# Fitting a helical minibinder to a Pontibacter porin family protein

This site, on a porin family protein from Pontibacter, posed a mixed chemical problem. Its strands presented aliphatic and aromatic side chains among glycines and small hydroxyl-bearing residues, with a charged loop alongside. A binder had to cover the greasy surface while finding partners for the polar groups it buried.

All structures and changes in binding described here were computed, and none was confirmed by measurement.

Target sequence: MKKVLLVLLLGVLTGSAQAQDPVKLPPALGVKGGVNYSRFAFTPDVDQQLLLGYTGGLVFKHFSTPNIGIQVELNYVQGGWKAIQNQDSSYTRSLDYIELPFLTHVALGDRNTRFILNLGPYVSYQLRDNGTDAPAGETPTGYQYKSIDNEFVYGLGFGIGMMQKTAMGTLQLEGRFTHGLRDVFSREIDLTSSKSQNISVTLSYLLSFGAGKGQE

Starting binder, 90 residues: DDDDDEEEDEEALEEFEELLEELLEEAEEDDDDDDEDEIYIIILFAGNYALRYVLAKVKNEKIAIAAIFAYAVFLAKIEKLQEEKEEEKQ

Computed backbone of the complex, before any changes:
Amino acid sequence: MKKVLLVLLLGVLTGSAQAQDPVKLPPALGVKGGVNYSRFAFTPDVDQQLLLGYTGGLVFKHFSTPNIGIQVELNYVQGGWKAIQNQDSSYTRSLDYIELPFLTHVALGDRNTRFILNLGPYVSYQLRDNGTDAPAGETPTGYQYKSIDNEFVYGLGFGIGMMQKTAMGTLQLEGRFTHGLRDVFSREIDLTSSKSQNISVTLSYLLSFGAGKGQE
Amino acid sequence: DDDDDEEEDEEALEEFEELLEELLEEAEEDDDDDDEDEIYIIILFAGNYALRYVLAKVKNEKIAIAAIFAYAVFLAKIEKLQEEKEEEKQ
Repeated sequence: MKKVLLVLLLGVLTGSAQAQDPVKLPPALGVKGGVNYSRFAFTPDVDQQLLLGYTGGLVFKHFSTPNIGIQVELNYVQGGWKAIQNQDSSYTRSLDYIELPFLTHVALGDRNTRFILNLGPYVSYQLRDNGTDAPAGETPTGYQYKSIDNEFVYGLGFGIGMMQKTAMGTLQLEGRFTHGLRDVFSREIDLTSSKSQNISVTLSYLLSFGAGKGQE
Repeated sequence: DDDDDEEEDEEALEEFEELLEELLEEAEEDDDDDDEDEIYIIILFAGNYALRYVLAKVKNEKIAIAAIFAYAVFLAKIEKLQEEKEEEKQ
């Protein structure tokens, strides 16, 4: 595989006698969907289970070279946490976000099947907060019942996966870890950190514009 | 001969690594608690833009991979710096 990749890259780069820079490939646009497992890194720590949610959105890719580009997305992400109170009781706080990742995209492999890596920052804004109320609890004393203080957050994303070109477009399967760098709750003596952590598994379907559109 | 391209690629990598160190130093020197998030957002996006610029420019695969690792190390250092600053506030 490594030699095949190297030969293909050399063939493309050296076989084009006039190519000082690669021709800019047309952009690709598509949709993605999948599952998201979320928790929050609280200080002090909270006993938690991962909260299962769904994620989906739009994916835009723009290549600077055959292997390097940017992947920009606009996602709806269901996150939050599930705090364990006792064996039969838990508190679920669901937070829905609009997320805008700006990821450096690397694709390595042969023409049709490539390993992918995505790495970079994201920004996000909370759109919904579904699990705010403790039912019947007249004195919400835990910080997990507070209103969210910071609806705008940002963080880091890292993903690995595979892409497969087909006659009908490109399929992309990715596992991604995201880690928030901004607390969702204001820092207090009783709560000094509240940053999201997510693992998602998604499938994307992408179409390149201009390829085979009869402009030839 | 492609030896000139490799020297240019190594120089581009060194410039990128210096830029990342400068960005990290700016985050370390920022003492304005109210602007803490703003500096982190700025350096994260600036570093990522610089990564894409250097990756688009270099032709050597090993140097391109080194640039990706340099950015990943930069991200880890930012997270560590943020943790250290939060501990100092206690």

Binder helix 2 initially ran from target Y154 past T104 to I68, while helix 3 reached the loop around target L181. Each candidate was made from the incumbent, the best design so far.

## The charged loop and target Y154

Introducing A64→Q and E83→D into binder helix 3 greatly increased predicted affinity. E83 had made no steady contact, whereas in the shifted pose the shorter D83 formed salt bridges with target R187 and K195 and a backbone hydrogen bond to R187. Position 64 lacked a steady contact before and after, so the aspartate seemed the likelier cause, although it was not tested alone. Both replacements were carried forward.

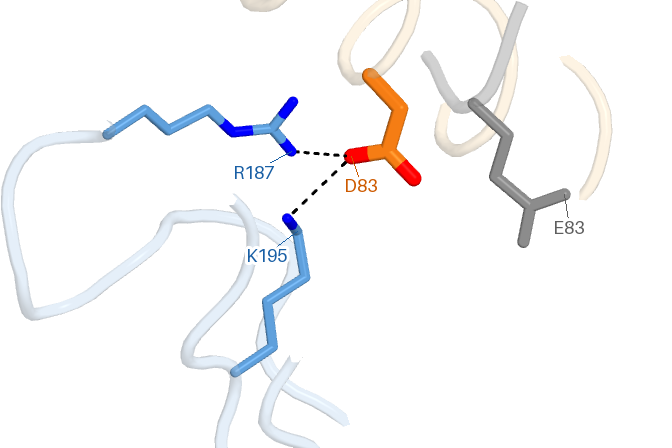
Binder E83→D beside target R187 and K195, with the old side chain gray, the new one orange and target residues blue. Each close-up shows one of several predicted models, with close polar atoms joined by dashes; the text follows the consensus of the predictions, so the two can differ.

When D37→E and E86→D were introduced, the computed verdict was impairment. On helix 2, E37 kept the salt bridge to target R182 but lost the hydrogen bond to Y154. On helix 3, D86 added a salt bridge to target K195 yet remained near the like-charged D183. The lost bond may have outweighed the added bridge, and the incumbent stayed.

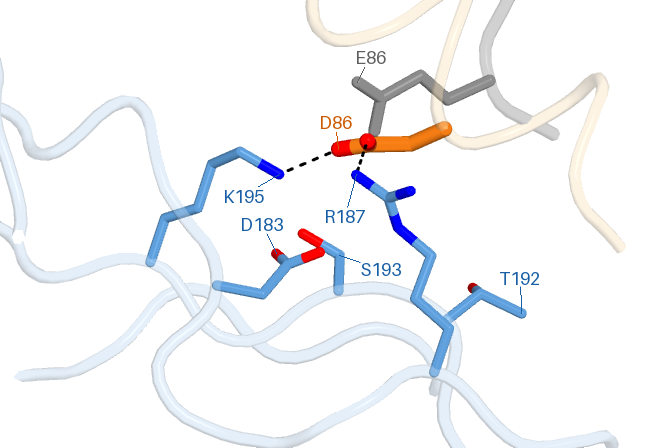
Binder E86→D with target D183, R187 and K195.

The next candidate combined Y40→W, L44→K and D83→E, which sharply worsened predicted binding. Binder Y40 and L44 had rested against target Y154, and D83 had paired with R187 and K195. No reliable pose emerged, so a penalty for placing lysine on a hydrophobic surface remained only a plausible guess.

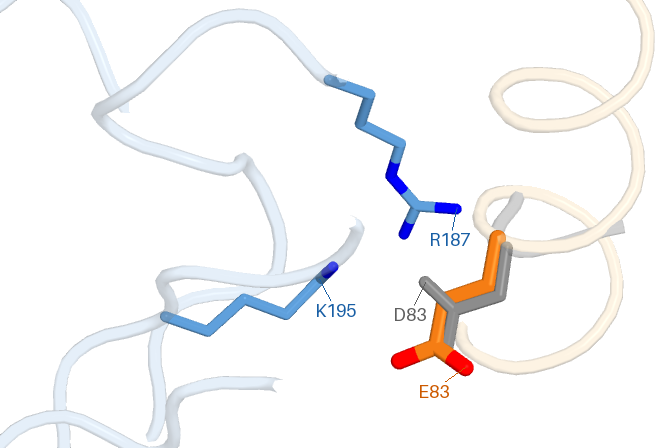
Binder D83→E, laid onto the incumbent's pose, with target R187 and K195.

## The strands around target T104 and the polar margins

Once R52→L, A56→V and D83→E were made, the binder was predicted to grip far more loosely than the incumbent. On helix 2, L52 touched target G69 in place of I70 and T104, while V56 settled against target T65 and I68. E83 lost the aspartate's salt bridges, again suggesting that side-chain length mattered there even with charge conserved.

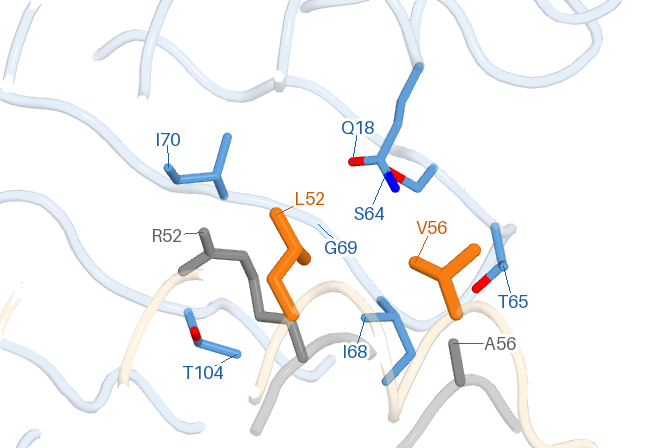
Binder R52→L and A56→V with target T65, I68, G69, I70 and T104.

When R52→P and Q82→Y were applied, predicted binding went down. P52 still met target I70 and T104, but proline lacks a backbone NH and may have strained helix 2. On helix 3, Y82 traded hydrogen bonds to target Y154 and the L181 backbone for broader packing and a bond to the D183 backbone. The two effects could not be separated.

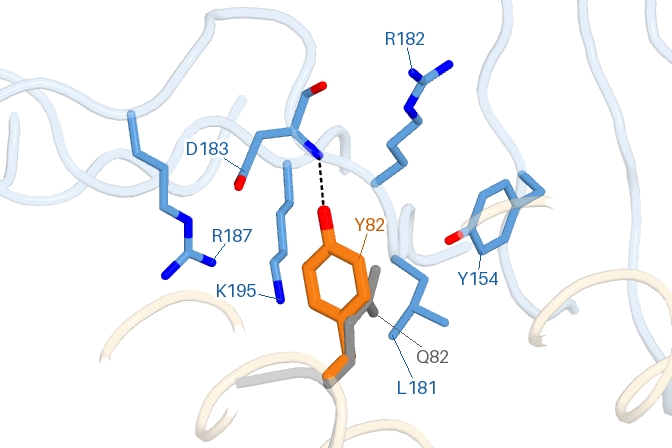
Binder Q82→Y with target Y154, L181, R182 and D183, the old binder laid onto the new pose.

Under D1→H, D37→E and E79→D, the modelled interface became neither stronger nor weaker, and the incumbent stayed. Binder position 1, in a loop, had no steady contact either way. This time E37 preserved the hydrogen bond to target Y154, so glutamate did not necessarily break it. On helix 3, D79 stayed against target L181 but gave up a hydrogen bond to H179, at no evident net cost.

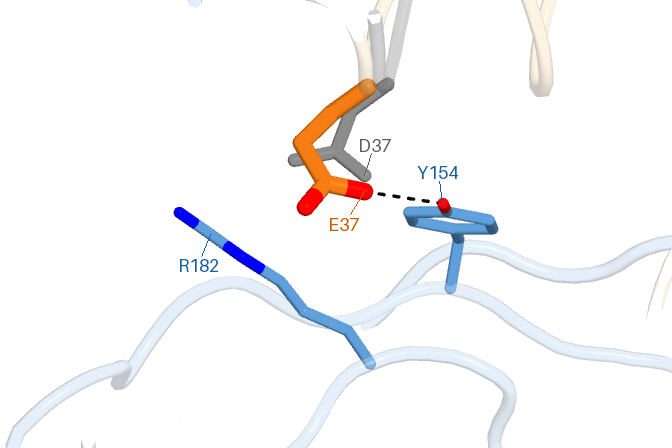
Binder D37→E with target Y154 and R182.

Introducing R52→K, A56→Q and D83→N decreased predicted affinity. Both K52 and Q56 gained hydrogen bonds to target S64, but N83 merely grazed target K195. Asparagine has about the size of aspartate without its charge, so the missing salt bridges offered a reasonable explanation.

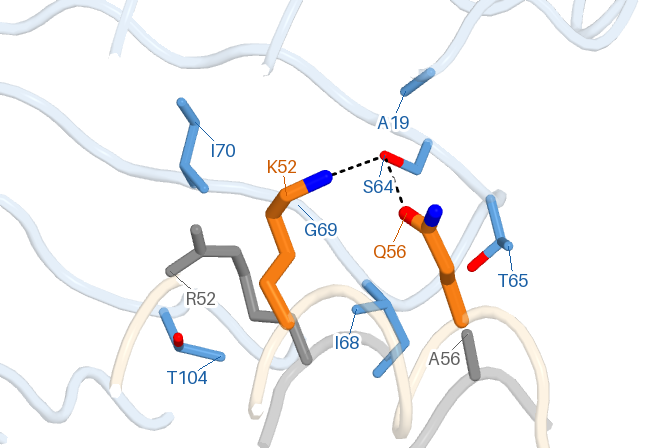
Binder R52→K and A56→Q with target S64, I68, G69 and I70.

With R52→H and E87→R introduced, the computed verdict was improvement. H52 kept arginine's packing against target I70 and T104, reached G69 and hydrogen-bonded to S64. As the pose shifted, binder I41 and F45 met target V123, and binder L44 met P121. On helix 3, R87 sat near the like-charged target R187, and D83 lost its bridge to K195. The compact, polar histidine ring therefore seemed the likelier contributor, though both replacements entered the incumbent together.

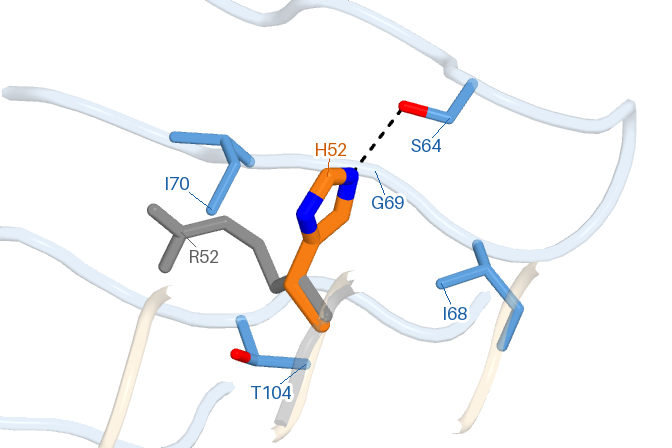
Binder R52→H with target S64, G69, I70 and T104, the old binder laid onto the new pose.

Next came H52→P, F69→I and Q82→Y, which greatly worsened predicted binding. Of the histidine's partners, P52 retained only target T104. On helix 3, I69 lost the phenylalanine's contacts with target L5 and L9. Y82 lay against target L181 and R182, apparently without making up for those losses.

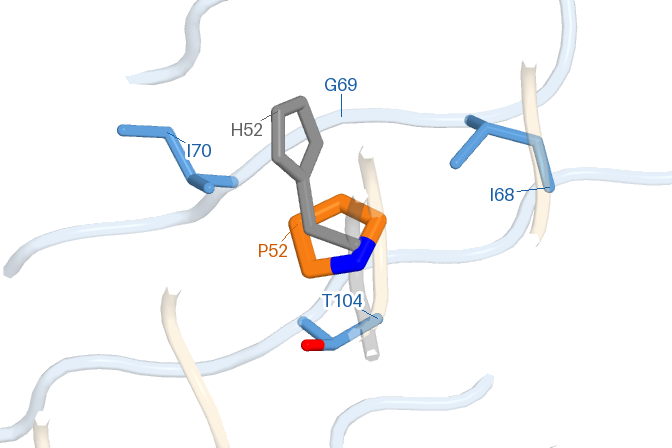
Binder H52→P with target G69, I70 and T104, the old binder laid onto the new pose.

## The hydrophobic face and its borders

Once I41→F and A56→M were made on helix 2, the modelled grip was far looser than the incumbent's. F41 touched the same target residues as isoleucine, V123, F152 and Y154, while position 56 moved from target I68 to S64. In the shifted pose, binder D37 lost its hydrogen bond to target Y154, and binder N48 its backbone bond to T104. The added bulk may have unseated the helix.

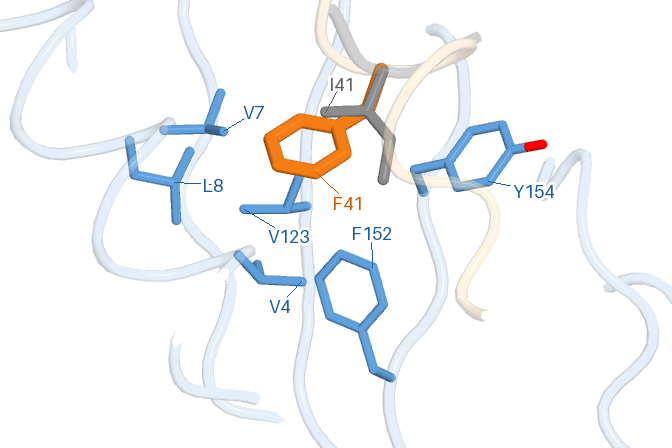
Binder I41→F with target V123, F152 and Y154, the old binder laid onto the new pose.

When I41→Y, L55→H and Y71→F were applied, predicted binding fell steeply. Y41 lost target V123, H55 still touched target I68, and F71 on helix 3 only brushed target L119, where tyrosine had packed. Binder N48 also lost its hydrogen bonds to target T104. Another aromatic at 41 had thus accompanied a large loss, although its own share was unclear.

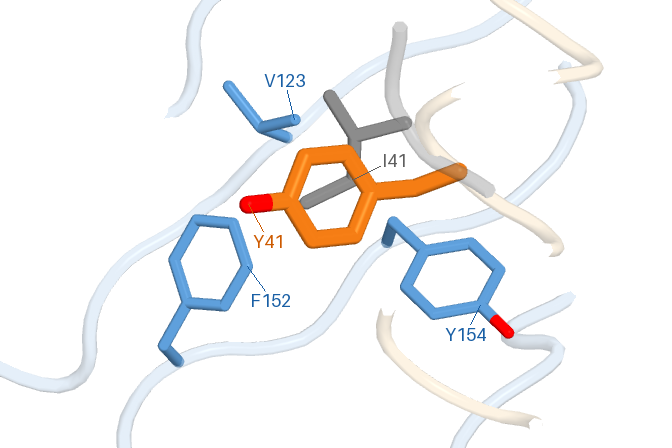
Binder I41→Y with target V123, F152 and Y154.

Under binder replacements L51→Q, H52→D and I68→V, the predicted interface became much weaker. Q51 gained a hydrogen bond to target T104 while binder N48 lost its own, perhaps through competition for the hydroxyl. D52 scarcely reached target S64 and I70, leaving the histidine's patch largely uncovered. On helix 3, position 68 moved from target V12 to target I68 and T104.

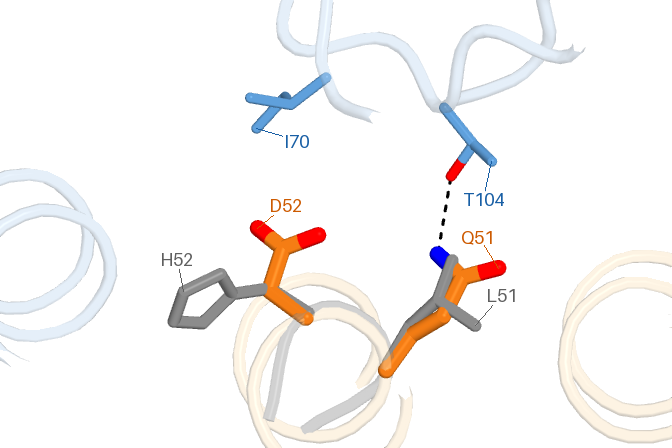
Binder H52→D and L51→Q with target I70 and T104, the old binder laid onto the new pose.

Introducing L44→M, N48→S and L55→R into helix 2 greatly decreased predicted affinity. L44 had covered target P121, Y154 and L156, N48 had bonded to target T104 and the F102 backbone, and L55 had rested on target I68. Serine may have been too short, or arginine too polar, but the candidate could not be placed reliably enough to tell.

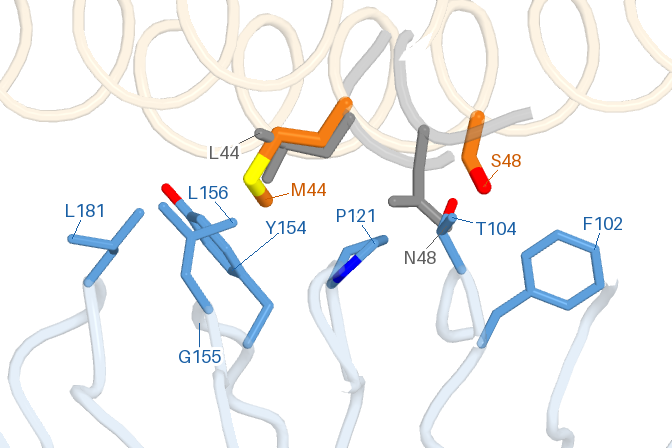
Binder L44→M and N48→S with target F102, T104, P121, Y154 and L156.

When L51→F, H52→P and V73→K were introduced, the computed verdict was impairment. F51 stayed on target T104, and position 73 on helix 3 had no steady contact in either form. P52 kept target I70 and T104 but lost G69 and the S64 hydrogen bond, while binder N48 lost its backbone bond to T104. As before, proline was a plausible liability that had not been isolated.

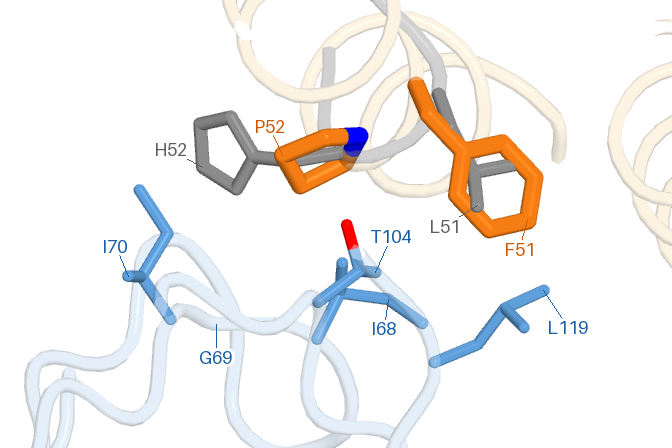
Binder H52→P and L51→F with target G69, I70 and T104, the old binder laid onto the new pose.

Another candidate carried Y40→M, L75→Q and E86→F, which improved predicted binding. M40 kept the contact with target Y154. On helix 3, Q75 still lay against target L156 and added a hydrogen bond to the G157 backbone, plausibly accessible because glycine has no side chain. F86 packed along target D183, R187 and K195, removing a like-charge pairing with D183. The pose shifted, bringing binder I68 onto target V106 and L117. No single replacement could be credited, and all three were kept.

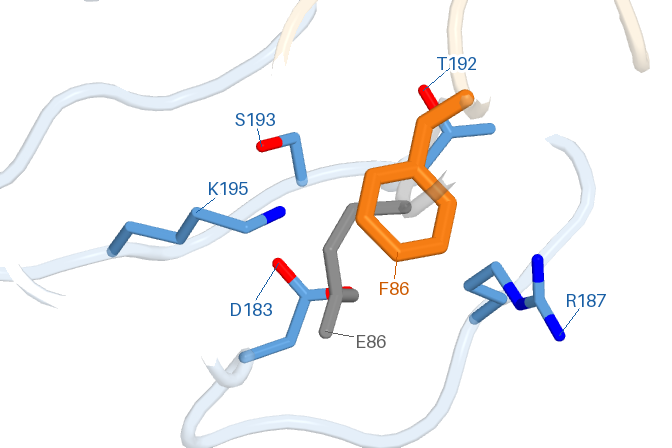
Binder E86→F with target D183, R187 and K195, the old binder laid onto the new pose.

## The whole interface

That candidate was the best overall, predicted to bind far better than the start. It carried Y40→M, R52→H, A64→Q, L75→Q, E83→D, E86→F and E87→R.

Final binder: DDDDDEEEDEEALEEFEELLEELLEEAEEDDDDDDEDEIMIIILFAGNYALHYVLAKVKNEKIQIAAIFAYAVFQAKIEKLQDEKFREKQ

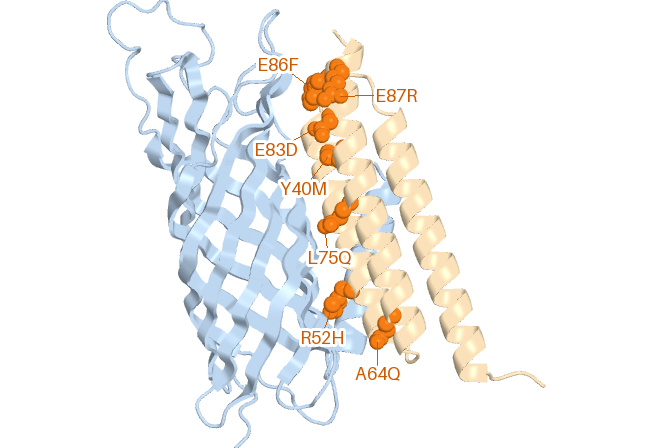
The final complex, with the target pale blue, the binder pale orange and side chains that differ from the start as orange spheres.

On binder helix 2, the predictions favored a hydrophobic stripe of M40, I41, L44, F45, L51 and L55, with polar residues where the target offered partners. D37 engaged target Y154 and R182, N48 bonded to target T104 and the F102 backbone, and H52 combined packing with a bond to target S64.

On helix 3, they favored hydrophobic packing by I68 and Y71 near target L119, a glutamine at 75 able to reach the strand backbone, and an uncharged aromatic at 86. Designs with aspartate at 83 outperformed those with glutamate or asparagine, although its salt bridges were absent from the final pose.

The predictions disfavored candidates with aromatics at binder position 41, positive charge at 44 or 55, proline or aspartate at 52, or shifts that broke the bonds between binder N48 and target T104. Because replacements always came in groups, each of these preferences remained an inference.